# Designing a minibinder against a Paenibacillus RCK domain protein

The binder covers two helical stretches and nearby loops of an RCK N-terminal domain-containing protein from Paenibacillus. This surface mixes nonpolar side chains with polar and positively charged ones.

Target sequence: MNKERIAVVGSSEACINFIRQLLYRKLPFTVLTNNKQEAKRLHAIGASSIIQIQTGAAKIAIPEFAVQDVYIFESSLALSCRYLQICRQWTSGNIYIITHKWNPRAIYKGLGADHVIYTQAEEVGFLLADREPGE

Starting 92-residue minibinder: NEEEKEERKRRRKAYKKRMKSAFKKVKSVLRANGKPSDYLFSEGDDLFSLEELEDAFENDDDDDEDVSDDDYLFLPKVFMNFLARIIKKILQ

Predicted complex (target, then binder):
Amino acid sequence: MNKERIAVVGSSEACINFIRQLLYRKLPFTVLTNNKQEAKRLHAIGASSIIQIQTGAAKIAIPEFAVQDVYIFESSLALSCRYLQICRQWTSGNIYIITHKWNPRAIYKGLGADHVIYTQAEEVGFLLADREPGE
Amino acid sequence: NEEEKEERKRRRKAYKKRMKSAFKKVKSVLRANGKPSDYLFSEGDDLFSLEELEDAFENDDDDDEDVSDDDYLFLPKVFMNFLARIIKKILQ
């Protein structure tokens, strides 16, 4: 249980607010990124566990920790689908795609996403509504 | 550098052209099988049209420096697999 981590992808304002919710609730998580500049920004907001992924590589190593649920905040369709492909191999847990675009949900569902959530909101605390905030 | 940037643009444009041709072929199969141009397919609870898929592919940013060529090339593979399933549904 304590060794399982939520994986988070993205650097949008919604994603940053989601990370702040994880920090507030003391839920263990790791942020995935494909560039150093993004990693620096995420570290500055308080994310202590950040993994830089070479998303373009043919093989991506499975992390040494157990990945629980994954939250992918959509950037481009191409990159978001690539992260989904990578993360699907890491976990049997739920993979969420959070998007503000009107792309057909079937694209992500066909790659193995469990939920595609369309929202224009930057506050996304509702994504954690089913979790216990410390009863 | 400028040479690598131009070659990347050329490769991505060629991939977009191939995908555009694939979409056109599937639309032709749809018409040949007596289905309207706005025919809706289902995948689980989701309904979509070929036009929506094509728009999703074409509207994605192909000049994003954070997206590698290998990441970008993944998208055509996804769409080709999806289109192949659609063709099977139309022909059955």

Target L77, A78, C81 and R82 lie in one helical stretch and R105, A106, I107, K109 and L111 in the other, while the loops supply N34, T55, G56, S76 and N103. Each effect comes from assessing a modelled interface, so structures and outcomes are computed, not measured. Every candidate is built from and compared with the reference, the best design so far.

## Candidate 1

Binder E52 grazes target P104, and binder F82 rests on target A106. What follows from E52A and F82H?

Prediction: The pair is predicted to be harmful and is dropped. The model cannot place the binder reliably. Histidine may be too polar for this contact, though either edit could be responsible.

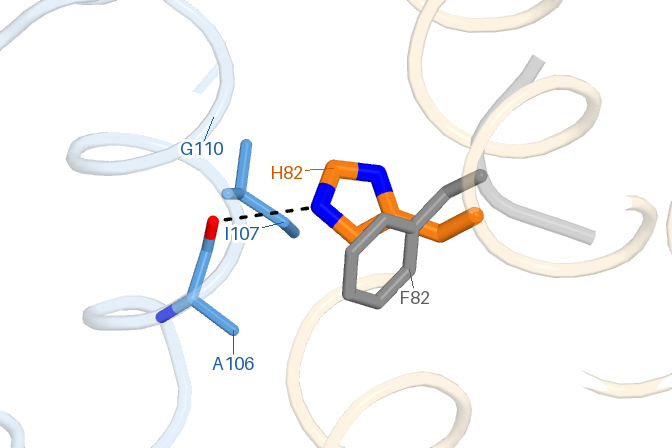
Binder F82H, with the old side chain gray, the new one orange, and target A106, I107 and G110 blue. Here and below, any dashes link polar atoms that lie close in one sampled model; the description keeps to bonds found in a majority of the models.

## Candidate 2

Binder E52 lies at the edge of target P104, while the backbone of binder loop residue D66 hydrogen-bonds to target N34. How do E52D and D66N fare?

Prediction: Predicted affinity rises, and this becomes the reference. Both contacts persist, leaving the gain unexplained, although removing a charge might ease repulsion within the acidic loop.

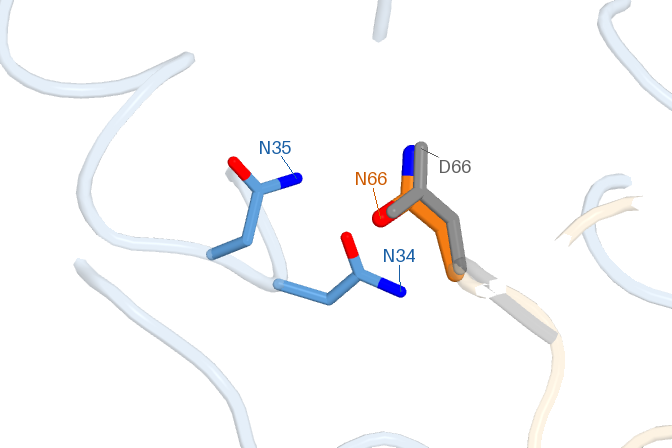
Binder D66N beside target N34 and N35.

## Candidate 3

Binder loop residue D45 has no lasting partner, and N66 bonds through its backbone to target N34. What do D45S and N66P do?

Prediction: They are predicted to impair binding and are discarded. P66 keeps the bond and meets target N35, while binder D60 gains a salt bridge to target K101. Proline's backbone restrictions may outweigh these additions.

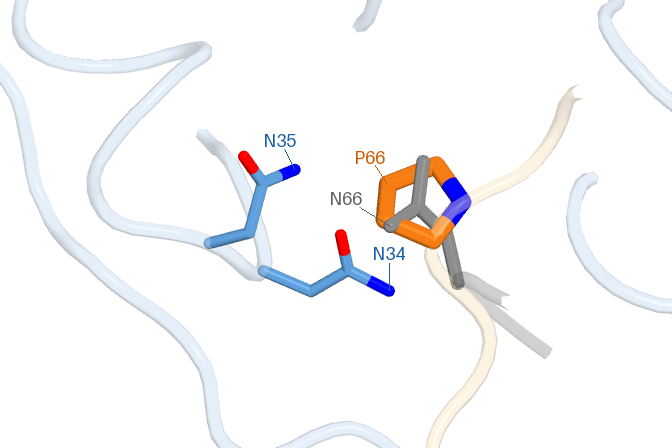
Binder N66P beside target N34 and N35.

## Candidate 4

L53, in the binder's second helix, contacts target P104 and I107. F79, in its third, contacts target L77 and I107. What is expected of L53F and F79T?

Prediction: Predicted affinity falls sharply, no dependable pose emerges, and the reference stands. Phenylalanine may crowd the nonpolar patch, while small, polar threonine may leave it underfilled.

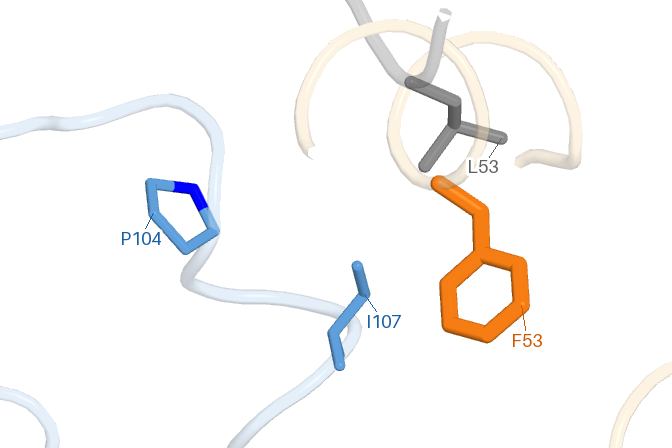
Binder L53F with target P104 and I107.

## Candidate 5

Binder A56, in the second helix, touches target N103, and binder N66 has its backbone bond to target N34. Do A56S and N66V help?

Prediction: The edits are predicted to be damaging and are not kept. V66 retains its bond, and S56 adds one to the backbone of target N103. However, binder F74 leaves target R82 and Q85, and binder F79 leaves target L77, suggesting a costly shift in packing.

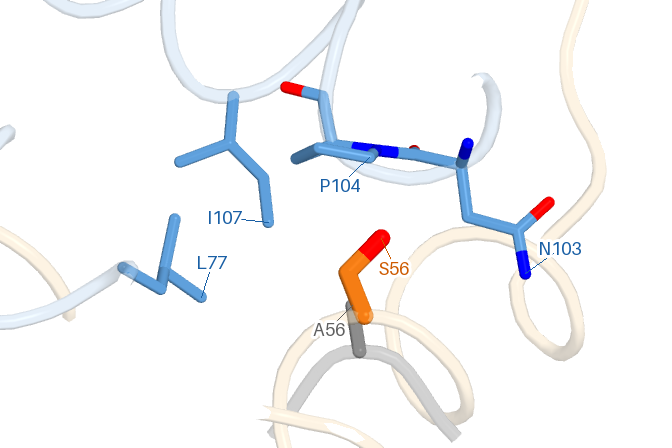
Binder A56S among target L77, N103, P104 and I107.

## Candidate 6

Binder A56 meets target N103. Binder D71, in the third helix, hydrogen-bonds to target T55 and the G56 backbone. What happens with A56L and D71H?

Prediction: This candidate is predicted to be very harmful and is set aside. L56 additionally reaches target L77, P104 and I107. H71 lies against target T55 and R82 without aspartate's hydrogen bonds, whose loss may outweigh the extra packing.

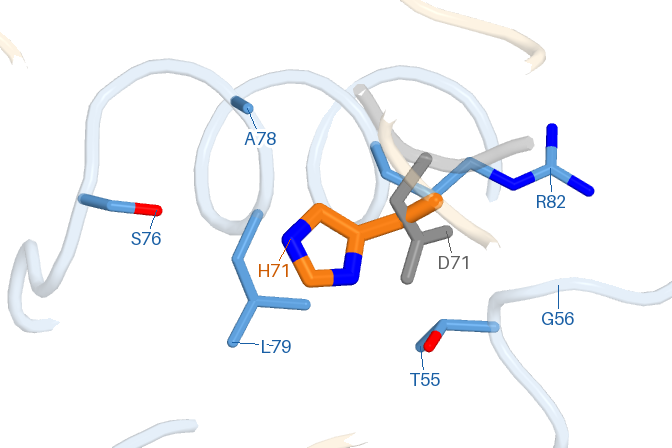
Binder D71H near target T55, G56 and R82.

## Candidate 7

Binder L53 sits against target P104 and I107, and Y72, in the binder's third helix, skims target A78. How do L53I and Y72F compare?

Prediction: Predicted affinity falls, so neither stays. I53 keeps target I107 but loses P104, and F72 has no stable contact. Isoleucine's branching near the backbone may fit less well, or the tyrosine hydroxyl may matter.

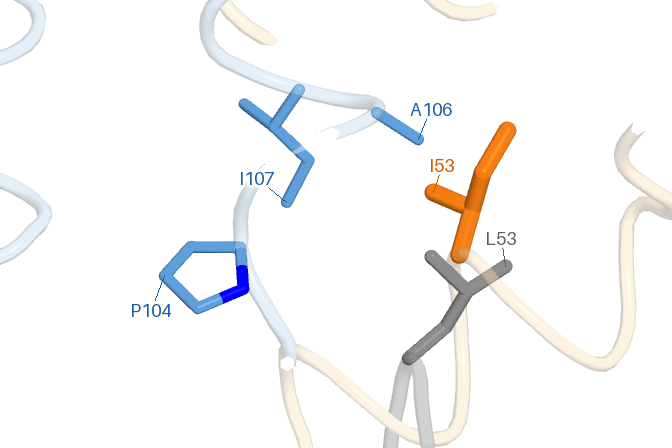
Binder L53I with target P104, A106 and I107.

## Candidate 8

Binder D71 bonds to target T55 and G56, while binder Y72 just reaches target A78. What comes of D71N and Y72L?

Prediction: The pair is predicted to impair binding, and the reference holds. N71 trades those bonds for one to the backbone of target A78, and L72 finds no regular partner. Both replacements of D71 lose its bonds, suggesting that aspartate suits this loop, though neither is tested alone.

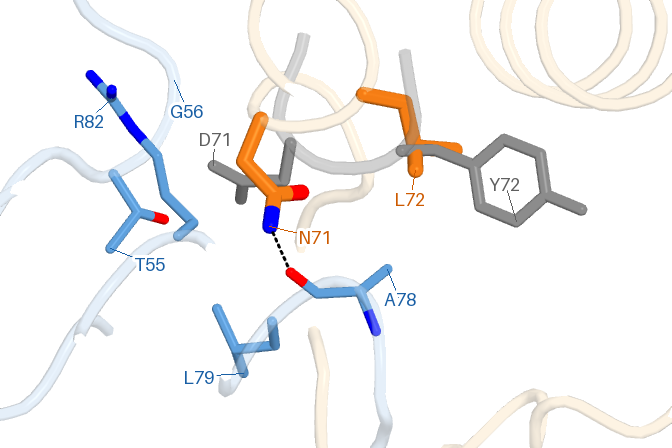
Binder D71N and Y72L near target T55, G56, A78 and R82.

## Candidate 9

Binder loop residue D60 touches target S76 and hydrogen-bonds to the backbone of L77 and A78. Binder D63 has no persistent contact. What is the effect of D60E and D63N?

Prediction: They are predicted to be advantageous and are carried forward. E60 keeps the backbone bonds and adds a hydrogen bond to target S76, although binder N66 releases target N34. The longer side chain may better position its carboxylate at the start of the target helix, where backbone NH groups are exposed.

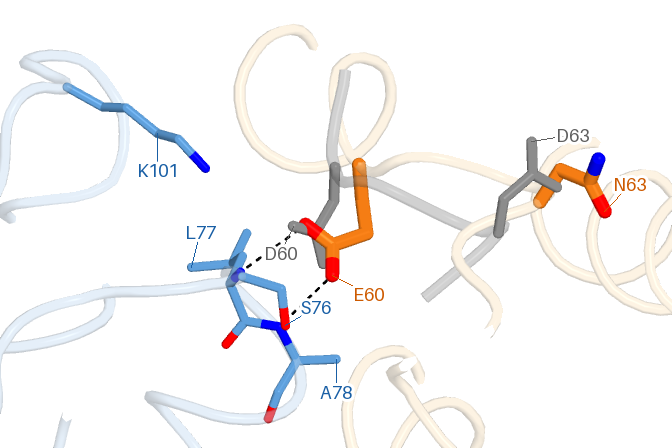
Binder D60E and D63N with target S76, L77, A78 and K101.

## Candidate 10

Binder strand residue D46 forms salt bridges with target R105 and K109. In the binder's third helix, D70 touches target G56, and F74 covers target C81, R82 and Q85. How do D46E, D70S and F74L fare?

Prediction: Together they are predicted to improve binding, giving a new reference. E46 bridges to target R105 and lies along A106 and K109, while binder D45 picks up the K109 salt bridge. S70 keeps target G56, and L74 keeps target C81 and R82. Sharing the positive charges between two acids may help, but no edit is isolated.

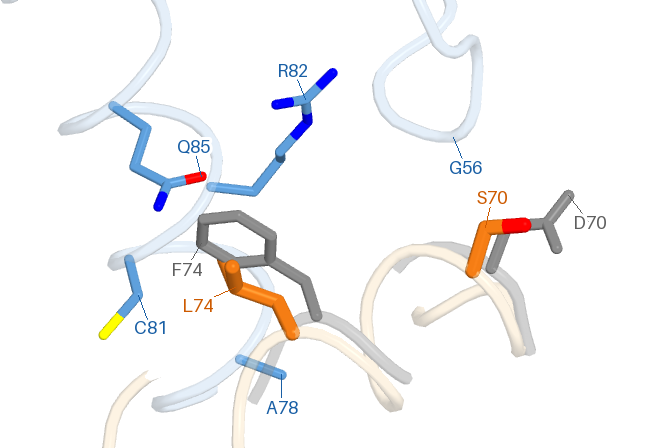
Binder F74L and D70S with target G56, C81, R82 and Q85.

## Candidate 11

Binder F57, in the second helix, lacks a consistent contact, while F79 spans target L77 and I107. What do F57I and F79L bring?

Prediction: Predicted affinity falls steeply, and both are rejected. I57 only brushes target L77, L79 retains just target I107, and binder L75 also loses L77. The aromatic rings may supply bulk that holds this nonpolar cluster together.

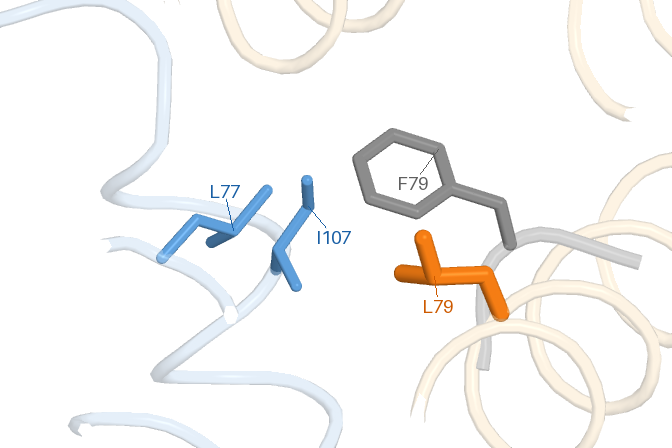
Binder F79L with target L77 and I107.

## Candidate 12

On the binder's strands, E43 contacts target A106, K109 and G110, and E46 pairs with target R105. What follows from E43F and E46N?

Prediction: They are predicted to be severely damaging and are dropped. F43 disengages, N46 scarcely reaches target R105 and K109, and the salt bridges from binder positions 45 and 46 vanish. This basic patch probably needs negative charge opposite it.

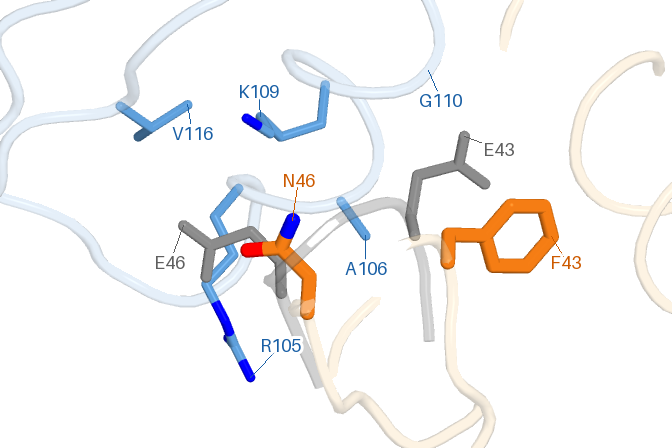
Binder E46N and E43F with target R105, A106, K109 and G110.

## Candidate 13

K24, in the binder's first helix, has no sustained contact, and N59, in its second, lightly touches target N103. What do K24A and N59E do?

Prediction: The pair is predicted to be helpful and joins the reference. E59 rests against target N103 and hydrogen-bonds to it. Glutamate's longer reach plausibly helps, though K24A may contribute.

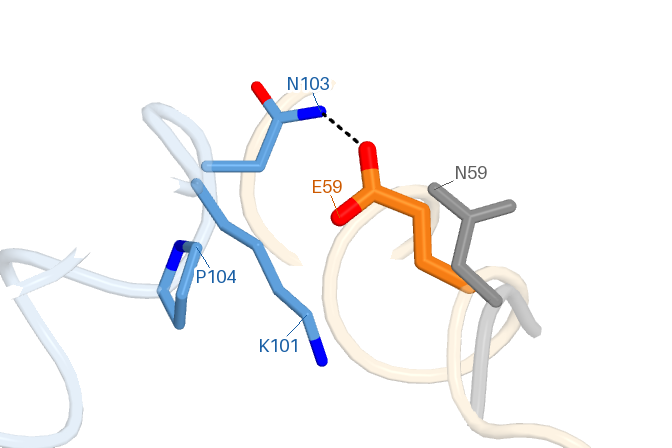
Binder N59E with target K101, N103 and P104.

## Candidate 14

Binder loop residue G44 grazes target K109, and F82, in the binder's third helix, covers target A106 and I107. How do G44E and F82L compare?

Prediction: Predicted affinity falls, and the reference is retained. L82 loses target A106. E44 meets target K109, but binder E43 and D45 lose their interactions with it. The new acid may displace its neighbours, and leucine may cover too little surface.

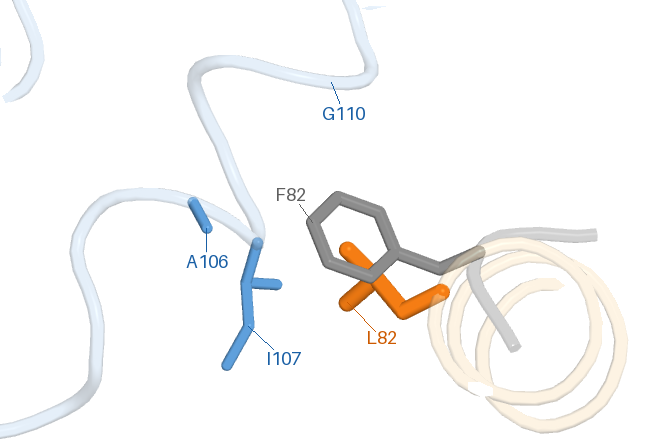
Binder F82L with target A106, I107 and G110.

## Candidate 15

Binder loop residues D62 and E65 make no regular target contact. Do D62V and E65D matter?

Prediction: They are predicted to impair binding greatly and are discarded. Neither new residue engages the target, so contacts do not explain the result. The loop's preferred shape may change.

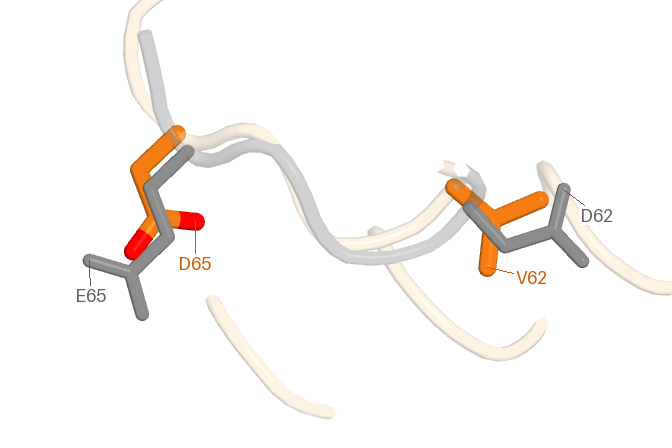
Binder D62V and E65D, with no target residue close enough to draw.

## Candidate 16

Neither Y39, in a binder loop, nor E51, in its second helix, has a stable target partner. What happens with Y39Q and E51Q?

Prediction: Predicted affinity falls substantially, and neither is kept. Both glutamines stay off the interface, while binder N66 gains bonds to target N34 and N35. These contacts leave the decline unexplained.

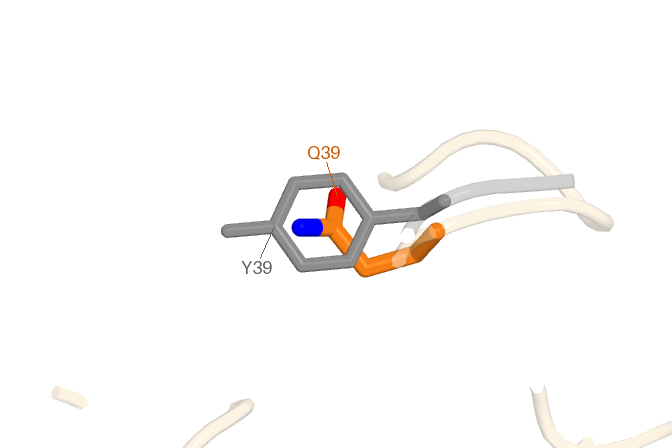
Binder Y39Q, with no target residue near enough to show.

## Candidate 17

Binder E3 in the first helix, P36 in a loop and K77 in the third helix all lack lasting target contacts. What is expected of E3A, P36L and K77A?

Prediction: The set is predicted to be highly damaging and is dropped. The new residues remain unengaged, yet binder E46 loses contact with target A106 and K109. An indirect effect on the fold is possible.

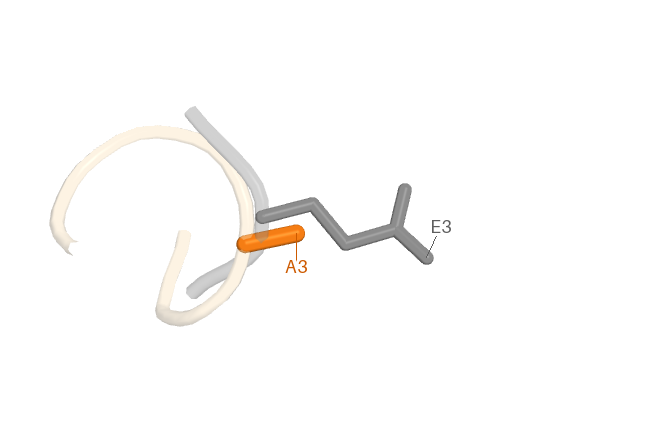
Binder E3A, with the old binder laid onto the new pose and no target residue close enough to draw.

## What the target favors

Candidate 13 is the best overall, with predicted binding far better than the start. It carries K24A, D46E, E52D, N59E, D60E, D63N, D66N, D70S and F74L.

Final sequence: NEEEKEERKRRRKAYKKRMKSAFAKVKSVLRANGKPSDYLFSEGDELFSLEDLEDAFEEEDDNDENVSDSDYLLLPKVFMNFLARIIKKILQ

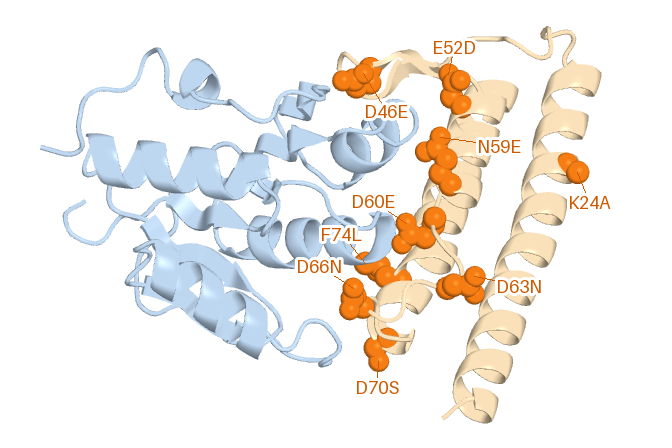
The final complex, with the target pale blue, the binder pale orange and side chains that differ from the start as orange spheres.

The predictions favor a nonpolar centre, with binder F48, L53, L75, F79 and F82 over target L77, A78, A106 and I107. Binder L74 and V78 extend it to target C81 and L111, and small A56 fits beside target N103.

Around this centre they favor well-placed acids: binder E43, D45 and E46 at the target's R105 and K109 patch, E59 at target N103, E60 at the backbone of target L77 and A78, and D71 at target T55.

Because edits come in groups, individual preferences remain inferences. The predictions argue against shrinking binder F79 or F82, neutralizing E43, E46 or D71, adding contacts at the expense of existing ones, and assuming that residues outside the interface are free to change.